Side-chain swaps in a minibinder against a DUF3846 protein

The binder covers a largely hydrophobic patch on a DUF3846 domain-containing protein from Eubacteriales. Strands and a proline-containing loop supply most of this surface, and a helix bearing glutamine and arginine side chains forms one edge.

Target sequence: MSNENKIRILYVQPGKYPEERFVSNELHPLQQLVGGYMQAVYPWSKDKVALVCNDSGKVDGLPLNRYIEDYDVIAGNFFICGFSVEEFCSLTDKQFRYYEKLFRDPELFLPTPIGIMPMKCTPDQYKRLMQERNTANRGER

The starting design is a helical minibinder of 68 residues: MSKVKKRIKKLGIEMTPEEEKEIEEAIEKIFDKLEEDLQEQFFDLIEKYKFSDFEELLEFAAFLLDFF

All structures and effects described here are predictions from models, and none has been checked by experiment.

At the outset, the binder's third helix runs along target M117, M119 and K120, and its fourth lies over target L110 through P113. The loop before the third helix meets target Q125, R128 and L129. Each candidate is made from the incumbent, the best design so far, and compared with it. Swaps always refer to the binder.

1. E35S with F67E is expected to reduce affinity sharply. In the starting design, loop residue E35 forms a salt bridge with target R128 and a hydrogen bond with Q125, while F67, in the fourth helix, rests against target L110, P111 and R133. The candidate has no reliably modelled binding mode. Serine cannot supply the charge, and glutamate seems ill suited to a mostly nonpolar site, but either swap could be responsible.

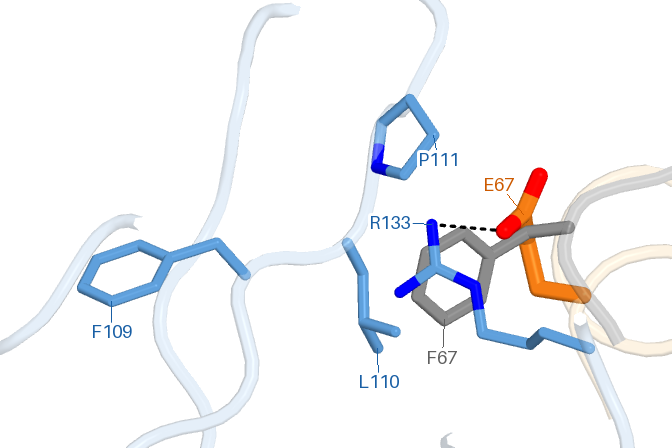
F67E beside target F109, L110, P111 and R133, with the old side chain gray, the new one orange and target residues blue. In every panel, a dashed line is a polar contact in that particular model; the text counts only contacts that most of the models share.

2. For L45E with F67A, the predicted effect is negative. L45, in the third helix, normally touches target M117, and alanine at 67 removes the ring that covers target L110 and P111. Again the model cannot place the binder with confidence. Both swaps take hydrophobic surface away from the interface, which plausibly explains the loss.

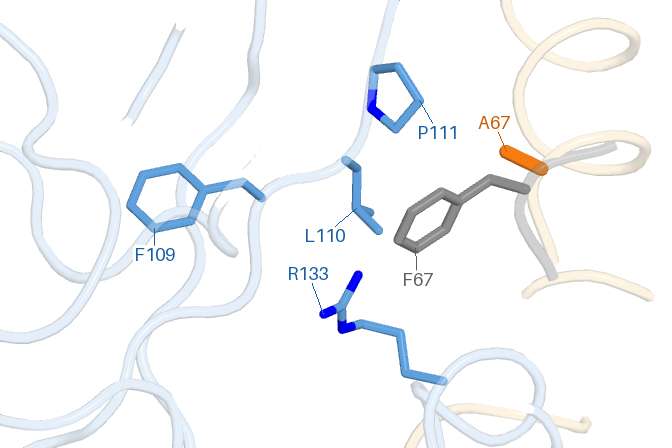
F67A with target F109, L110, P111 and R133.

3. L45M with F63S is predicted to be beneficial. The longer, flexible methionine keeps target M117 and also reaches L110. In the fourth helix, S63 stays against target P113, as the phenylalanine did, and adds a hydrogen bond to the backbone of P111. Binder F67 and F68 both pick up target L108, although Y49 loses M117. A smaller residue at 63 may let the helix settle more closely, but the credit cannot be divided. Both swaps enter the incumbent.

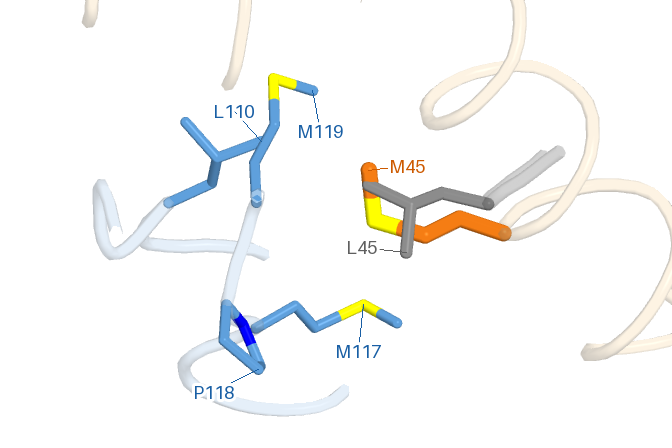
L45M among target L110, M117, P118 and M119.

4. E35N with Y49D is predicted to be strongly deleterious. Asparagine cannot reproduce the salt bridge from E35 to target R128, and aspartate puts a charge where Y49, in the third helix, leans on target I114. No trustworthy arrangement of the complex emerges, so these explanations rest on the old contacts alone.

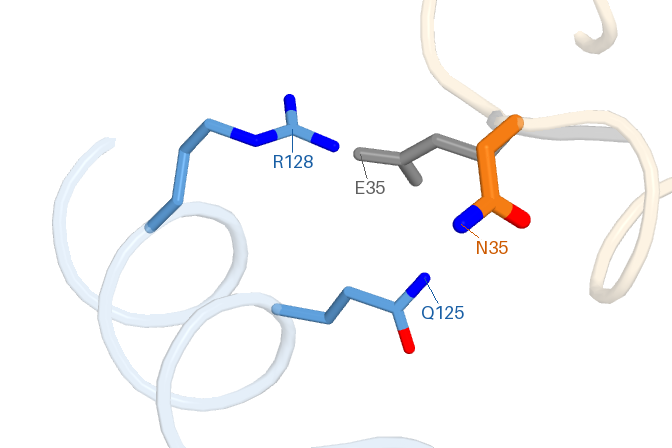
E35N next to target Q125 and R128.

5. The predicted effect of D37P with L64Q is strongly negative. D37 hydrogen-bonds to target Q125, whereas proline only grazes it. In the fourth helix, Q64 gives up the leucine's contact with target L110 and bonds to the P111 backbone, while S63 loses its own bond there. Binder F42 gains L110, but E35 loses close contact with Q125 and F60 with I114. The new hydrogen bond appears to be poor compensation.

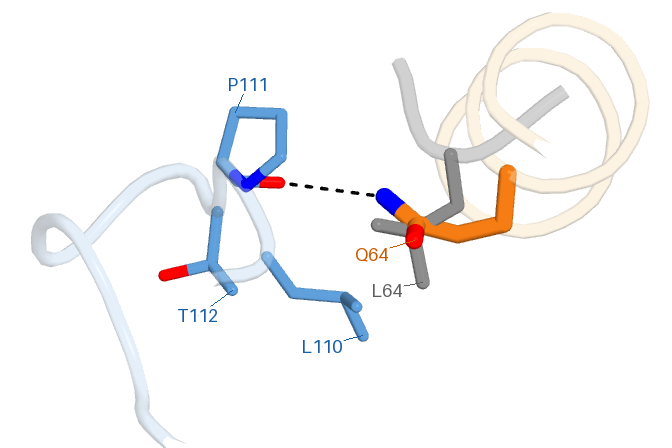
L64Q alongside target L110, P111 and T112.

6. Combining E35V and E59F is expected to reduce affinity substantially. V35 still touches target Q125 but cannot pair with R128, and the backbone hydrogen bond from binder K33 to that arginine also disappears. F59, in the fourth helix, meets target P113 just as the glutamate did, finding no new partner. M45 also loses target L110, and S63 its bond to P111. Releasing R128 is a likely contributor.

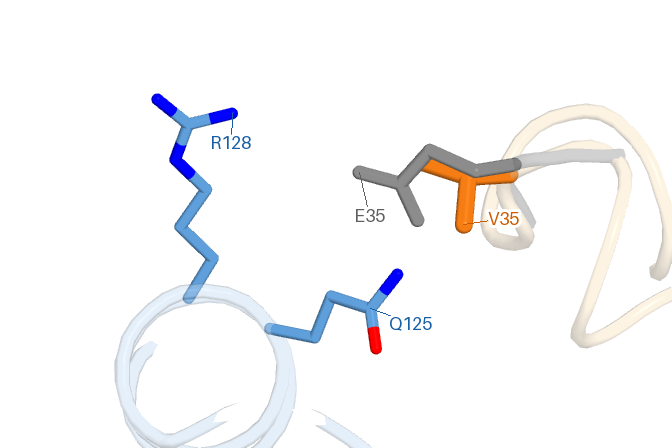
E35V facing target Q125 and R128.

7. F42I alone is expected to enhance affinity. The phenylalanine, in the third helix, only brushes target M119; isoleucine makes proper contact, and neighbouring M45 now reaches M119 too. A compact, branched side chain seems to let this helix fit the methionine better. The gain comes despite F68 losing target L108 and S63 losing its bond to P111, suggesting that this bond is dispensable. The incumbent takes on I42.

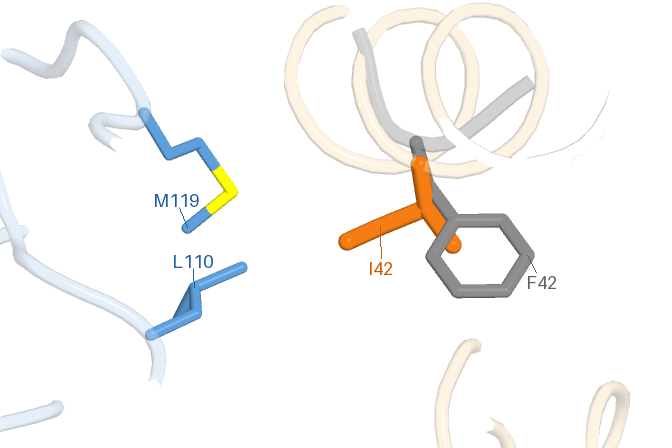
F42I with target L110 and M119.

8. D37N with M45V has a negative predicted effect. N37 preserves the hydrogen bond to target Q125. Valine, however, touches only M117, where methionine spans target L110, M117 and M119, and a new contact between binder F51 and target I114 does not make up the difference. The shorter reach at 45 is the more obvious explanation, though losing the charge at 37 could also matter.

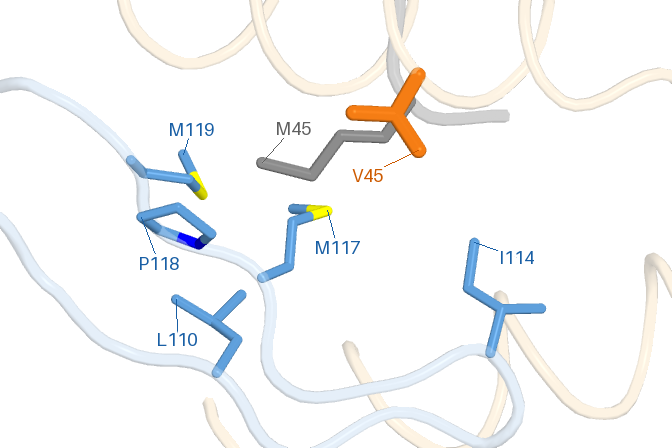
M45V amid target L110, I114, M117, P118 and M119.

9. S63Y with F67M is predicted to be highly deleterious. Tyrosine lies against target P111, T112 and P113, which serine now only skims, and restores the hydrogen bond to P111. Binder F51 also gains target I114. Yet M67 keeps only L110 and P111, abandoning L108 and R133, and binder L64 comes off L110. Bulk at 63 may push the helix away, or methionine may cover too little of the ring's site.

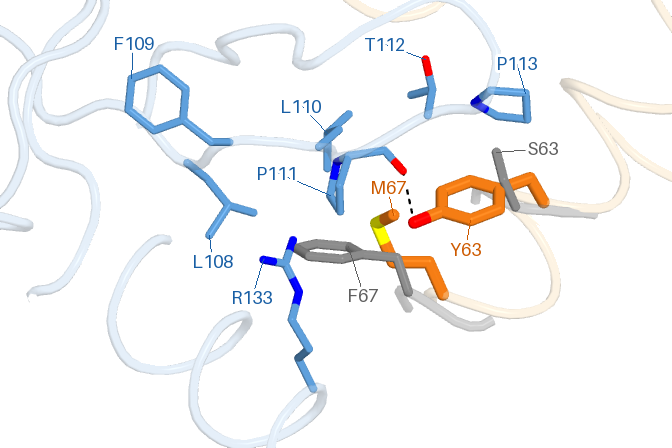
S63Y and F67M with target L108 through P113 and R133.

10. With Y49H and E56I, the predicted effect is positive. Histidine keeps the tyrosine's contact with target I114 and adds M117. E56, in the fourth helix, has no persistent partner, but I56 sits against target P113. Between them in the sequence, loop residue F51 now engages target T112, P113 and I114, while F60 lets go of I114. Together, a smaller ring and an added hydrophobic side chain appear to enclose the target loop more fully. Both are carried forward.

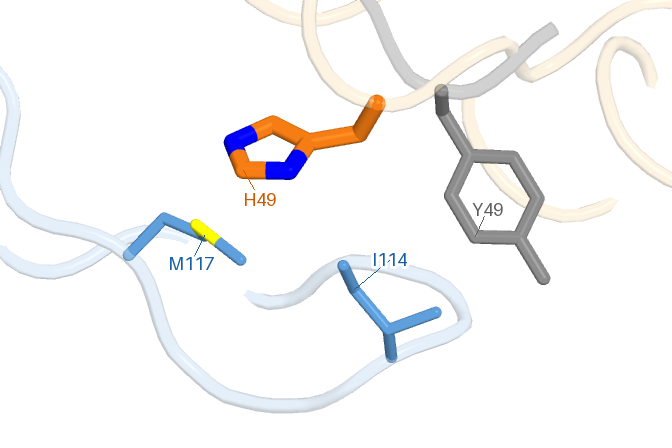
Y49H beside target I114 and M117.

11. L58V with F60M, both in the fourth helix, is expected to reduce affinity. Neither leucine nor valine at 58 has lasting contact with the target. F60 covers target T112 and P113, whereas methionine retains only P113. Binder F51 also loses T112, and M45 loses L110 and M119. The ring may support the surrounding contacts, although valine could separately disturb the binder's helix.

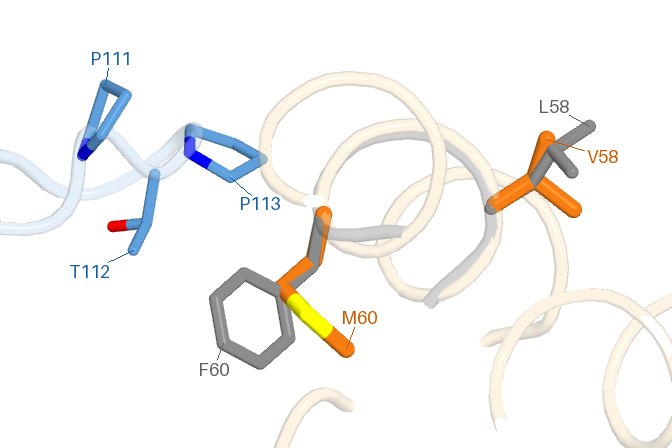
F60M and L58V, shown with target P111, T112 and P113.

12. The single swap L38I is predicted to be deleterious. Early in the third helix, L38 fits against target M119, C121 and Q125. Isoleucine misses C121, and binder F68 loses its recently regained contact with target L108. The two side chains have the same size and similar hydrophobicity, so shape probably matters here, with isoleucine branching too near the backbone.

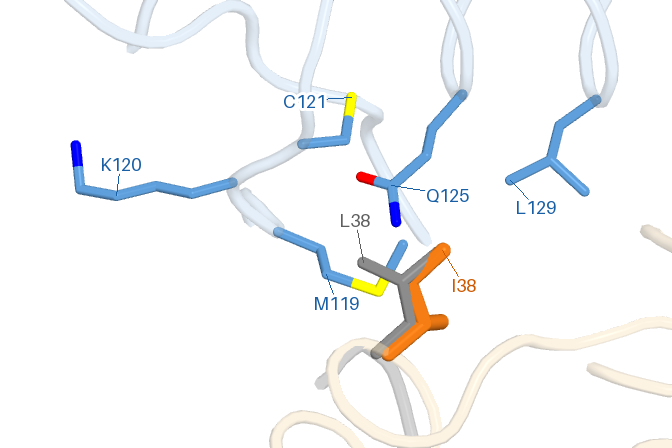
L38I among target M119, K120, C121, Q125 and L129.

13. F51L with F68Y has a markedly negative predicted effect. L51 keeps target I114 but no longer covers T112 and P113. At the binder's C terminus, F68 nestles against target L108, L110 and L129, while tyrosine makes only glancing contact with L129, E132, R133 and A136. Its hydroxyl may be unwelcome among the leucines, though either swap could drive the loss. S63 also leaves target P111, while I42 firms up a contact with M119 that has faded in the incumbent.

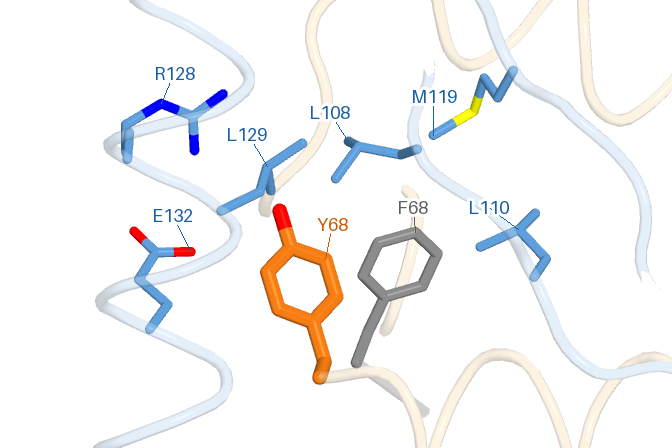
F68Y with target L108, L110, M119, R128, L129 and E132.

14. A26L is predicted to be neutral. This position lies in the second helix, and neither side chain engages the target consistently. Extra hydrophobic bulk here apparently offers nothing to the interface, and the incumbent keeps alanine.

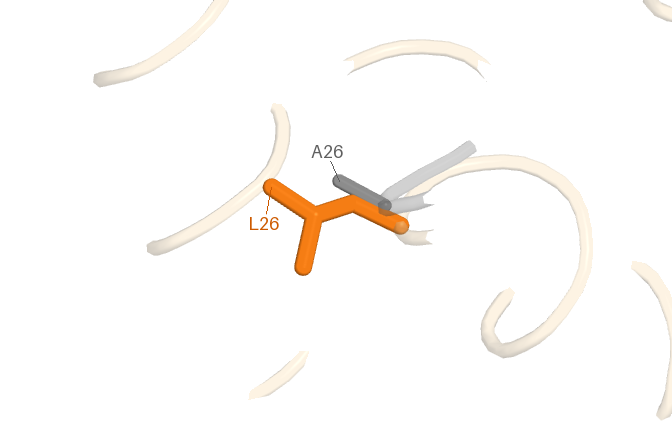
A26L, with no target residue near enough to draw.

15. E24M is expected to leave affinity essentially unchanged. Also in the second helix, it exchanges a charge for a nonpolar chain, with no sustained target contact before or after. The swap is not retained.

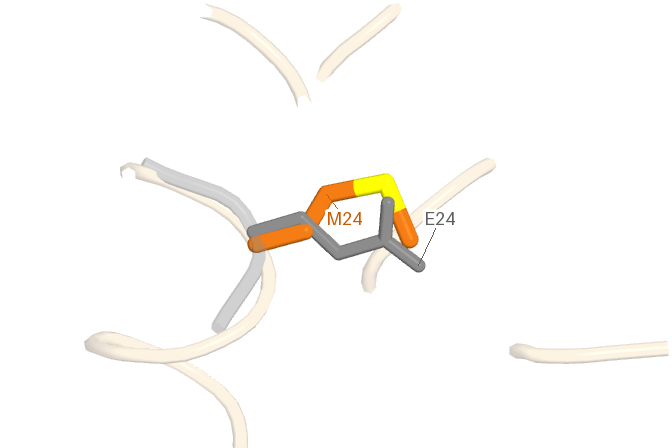
E24M, with no target residue within drawing range.

16. For I8A, the predicted effect is negative. Neither residue at this first-helix position holds a contact with the target, so the interface does not explain the result. The isoleucine may help stabilize the binder's own fold.

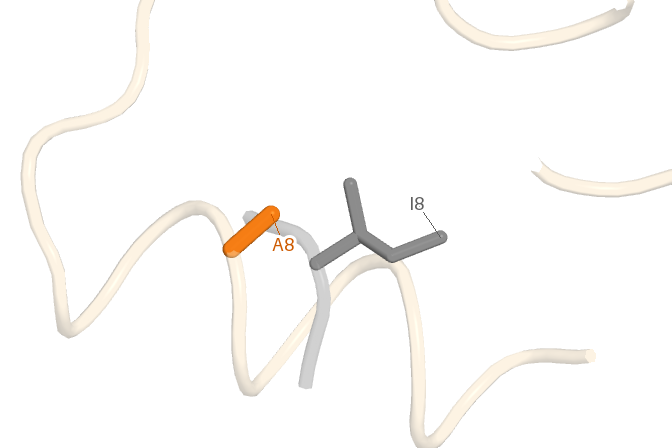
I8A, with no target residue close enough to show.

17. L34P with E35K is expected to reduce affinity greatly. In the incumbent's loop, L34 rests on target L129 and E35 engages Q125 and R128. The candidate's position on the target is too uncertain to read contacts from. Lysine would bring a like charge toward the arginine, and proline would remove the leucine's reach while constraining the backbone.

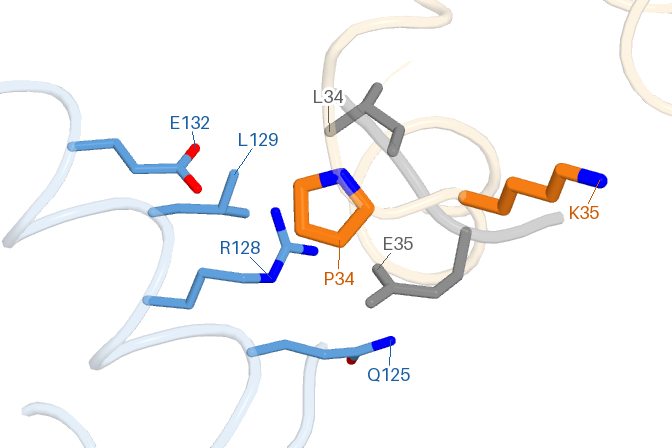
L34P and E35K, overlaid on the incumbent's pose, with target Q125, R128, L129 and E132.

18. L64Y by itself is predicted to be strongly deleterious. Tyrosine still meets target L110, and I42 gains M119, but other contacts along the third helix give way: L38 loses target C121, M45 loses L110 and H49 loses M117. The larger polar ring probably crowds a space that suits leucine.

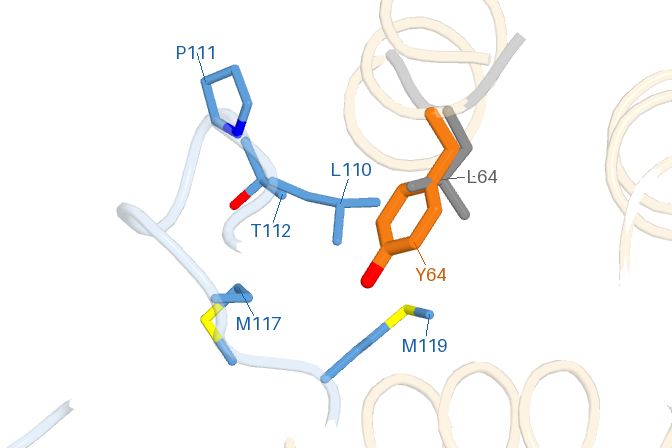
L64Y against target L110, P111, T112, M117 and M119.

The best design overall is candidate 10, carrying F42I, L45M, Y49H, E56I and F63S. Its interface is modelled with confidence, and its predicted effect on affinity relative to the start is strongly positive.

Final sequence: MSKVKKRIKKLGIEMTPEEEKEIEEAIEKIFDKLEEDLQEQIFDMIEKHKFSDFEILLEFAASLLDFF

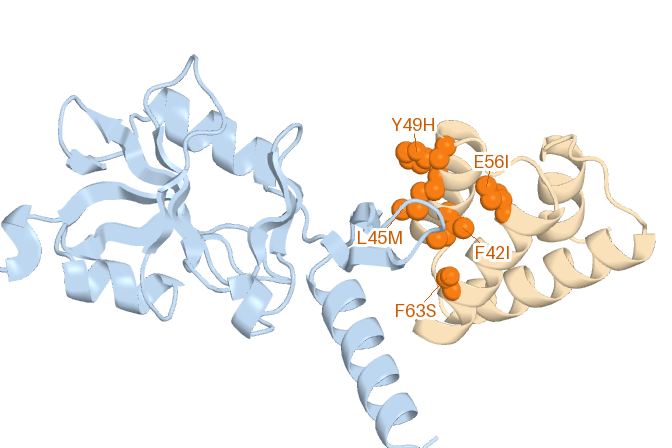
The final complex, with the target pale blue, the binder pale orange and side chains that differ from the start as orange spheres.

For this target, the predictions favor closely fitted hydrophobic side chains over the strands. Single swaps give the clearest evidence: leucine at binder position 38 for target M119 and C121, leucine at 64 for L110, and isoleucine over phenylalanine at 42, although its own contact with M119 comes and goes. Paired swaps support methionine at 45 and phenylalanines at 67 and 68, over target L108 and L110.

Around target T112, P113 and I114, the favored combination is binder H49, F51, I56 and F60, with a small serine at 63. At the polar edge it is E35, paired with target R128, and a hydrogen-bonding residue such as D37 for Q125. Every candidate replacing E35 is predicted to bind far more weakly, though each also carries another swap. Binder L34 and Q41, which meet target L129 and K120, complete this edge.

The predictions argue against putting charges on the hydrophobic patch, shrinking its phenylalanines, enlarging position 64, or giving up nonpolar contact to gain a hydrogen bond to target P111. Away from the interface, they show no gain from added hydrophobicity at 24 or 26 and favor keeping I8.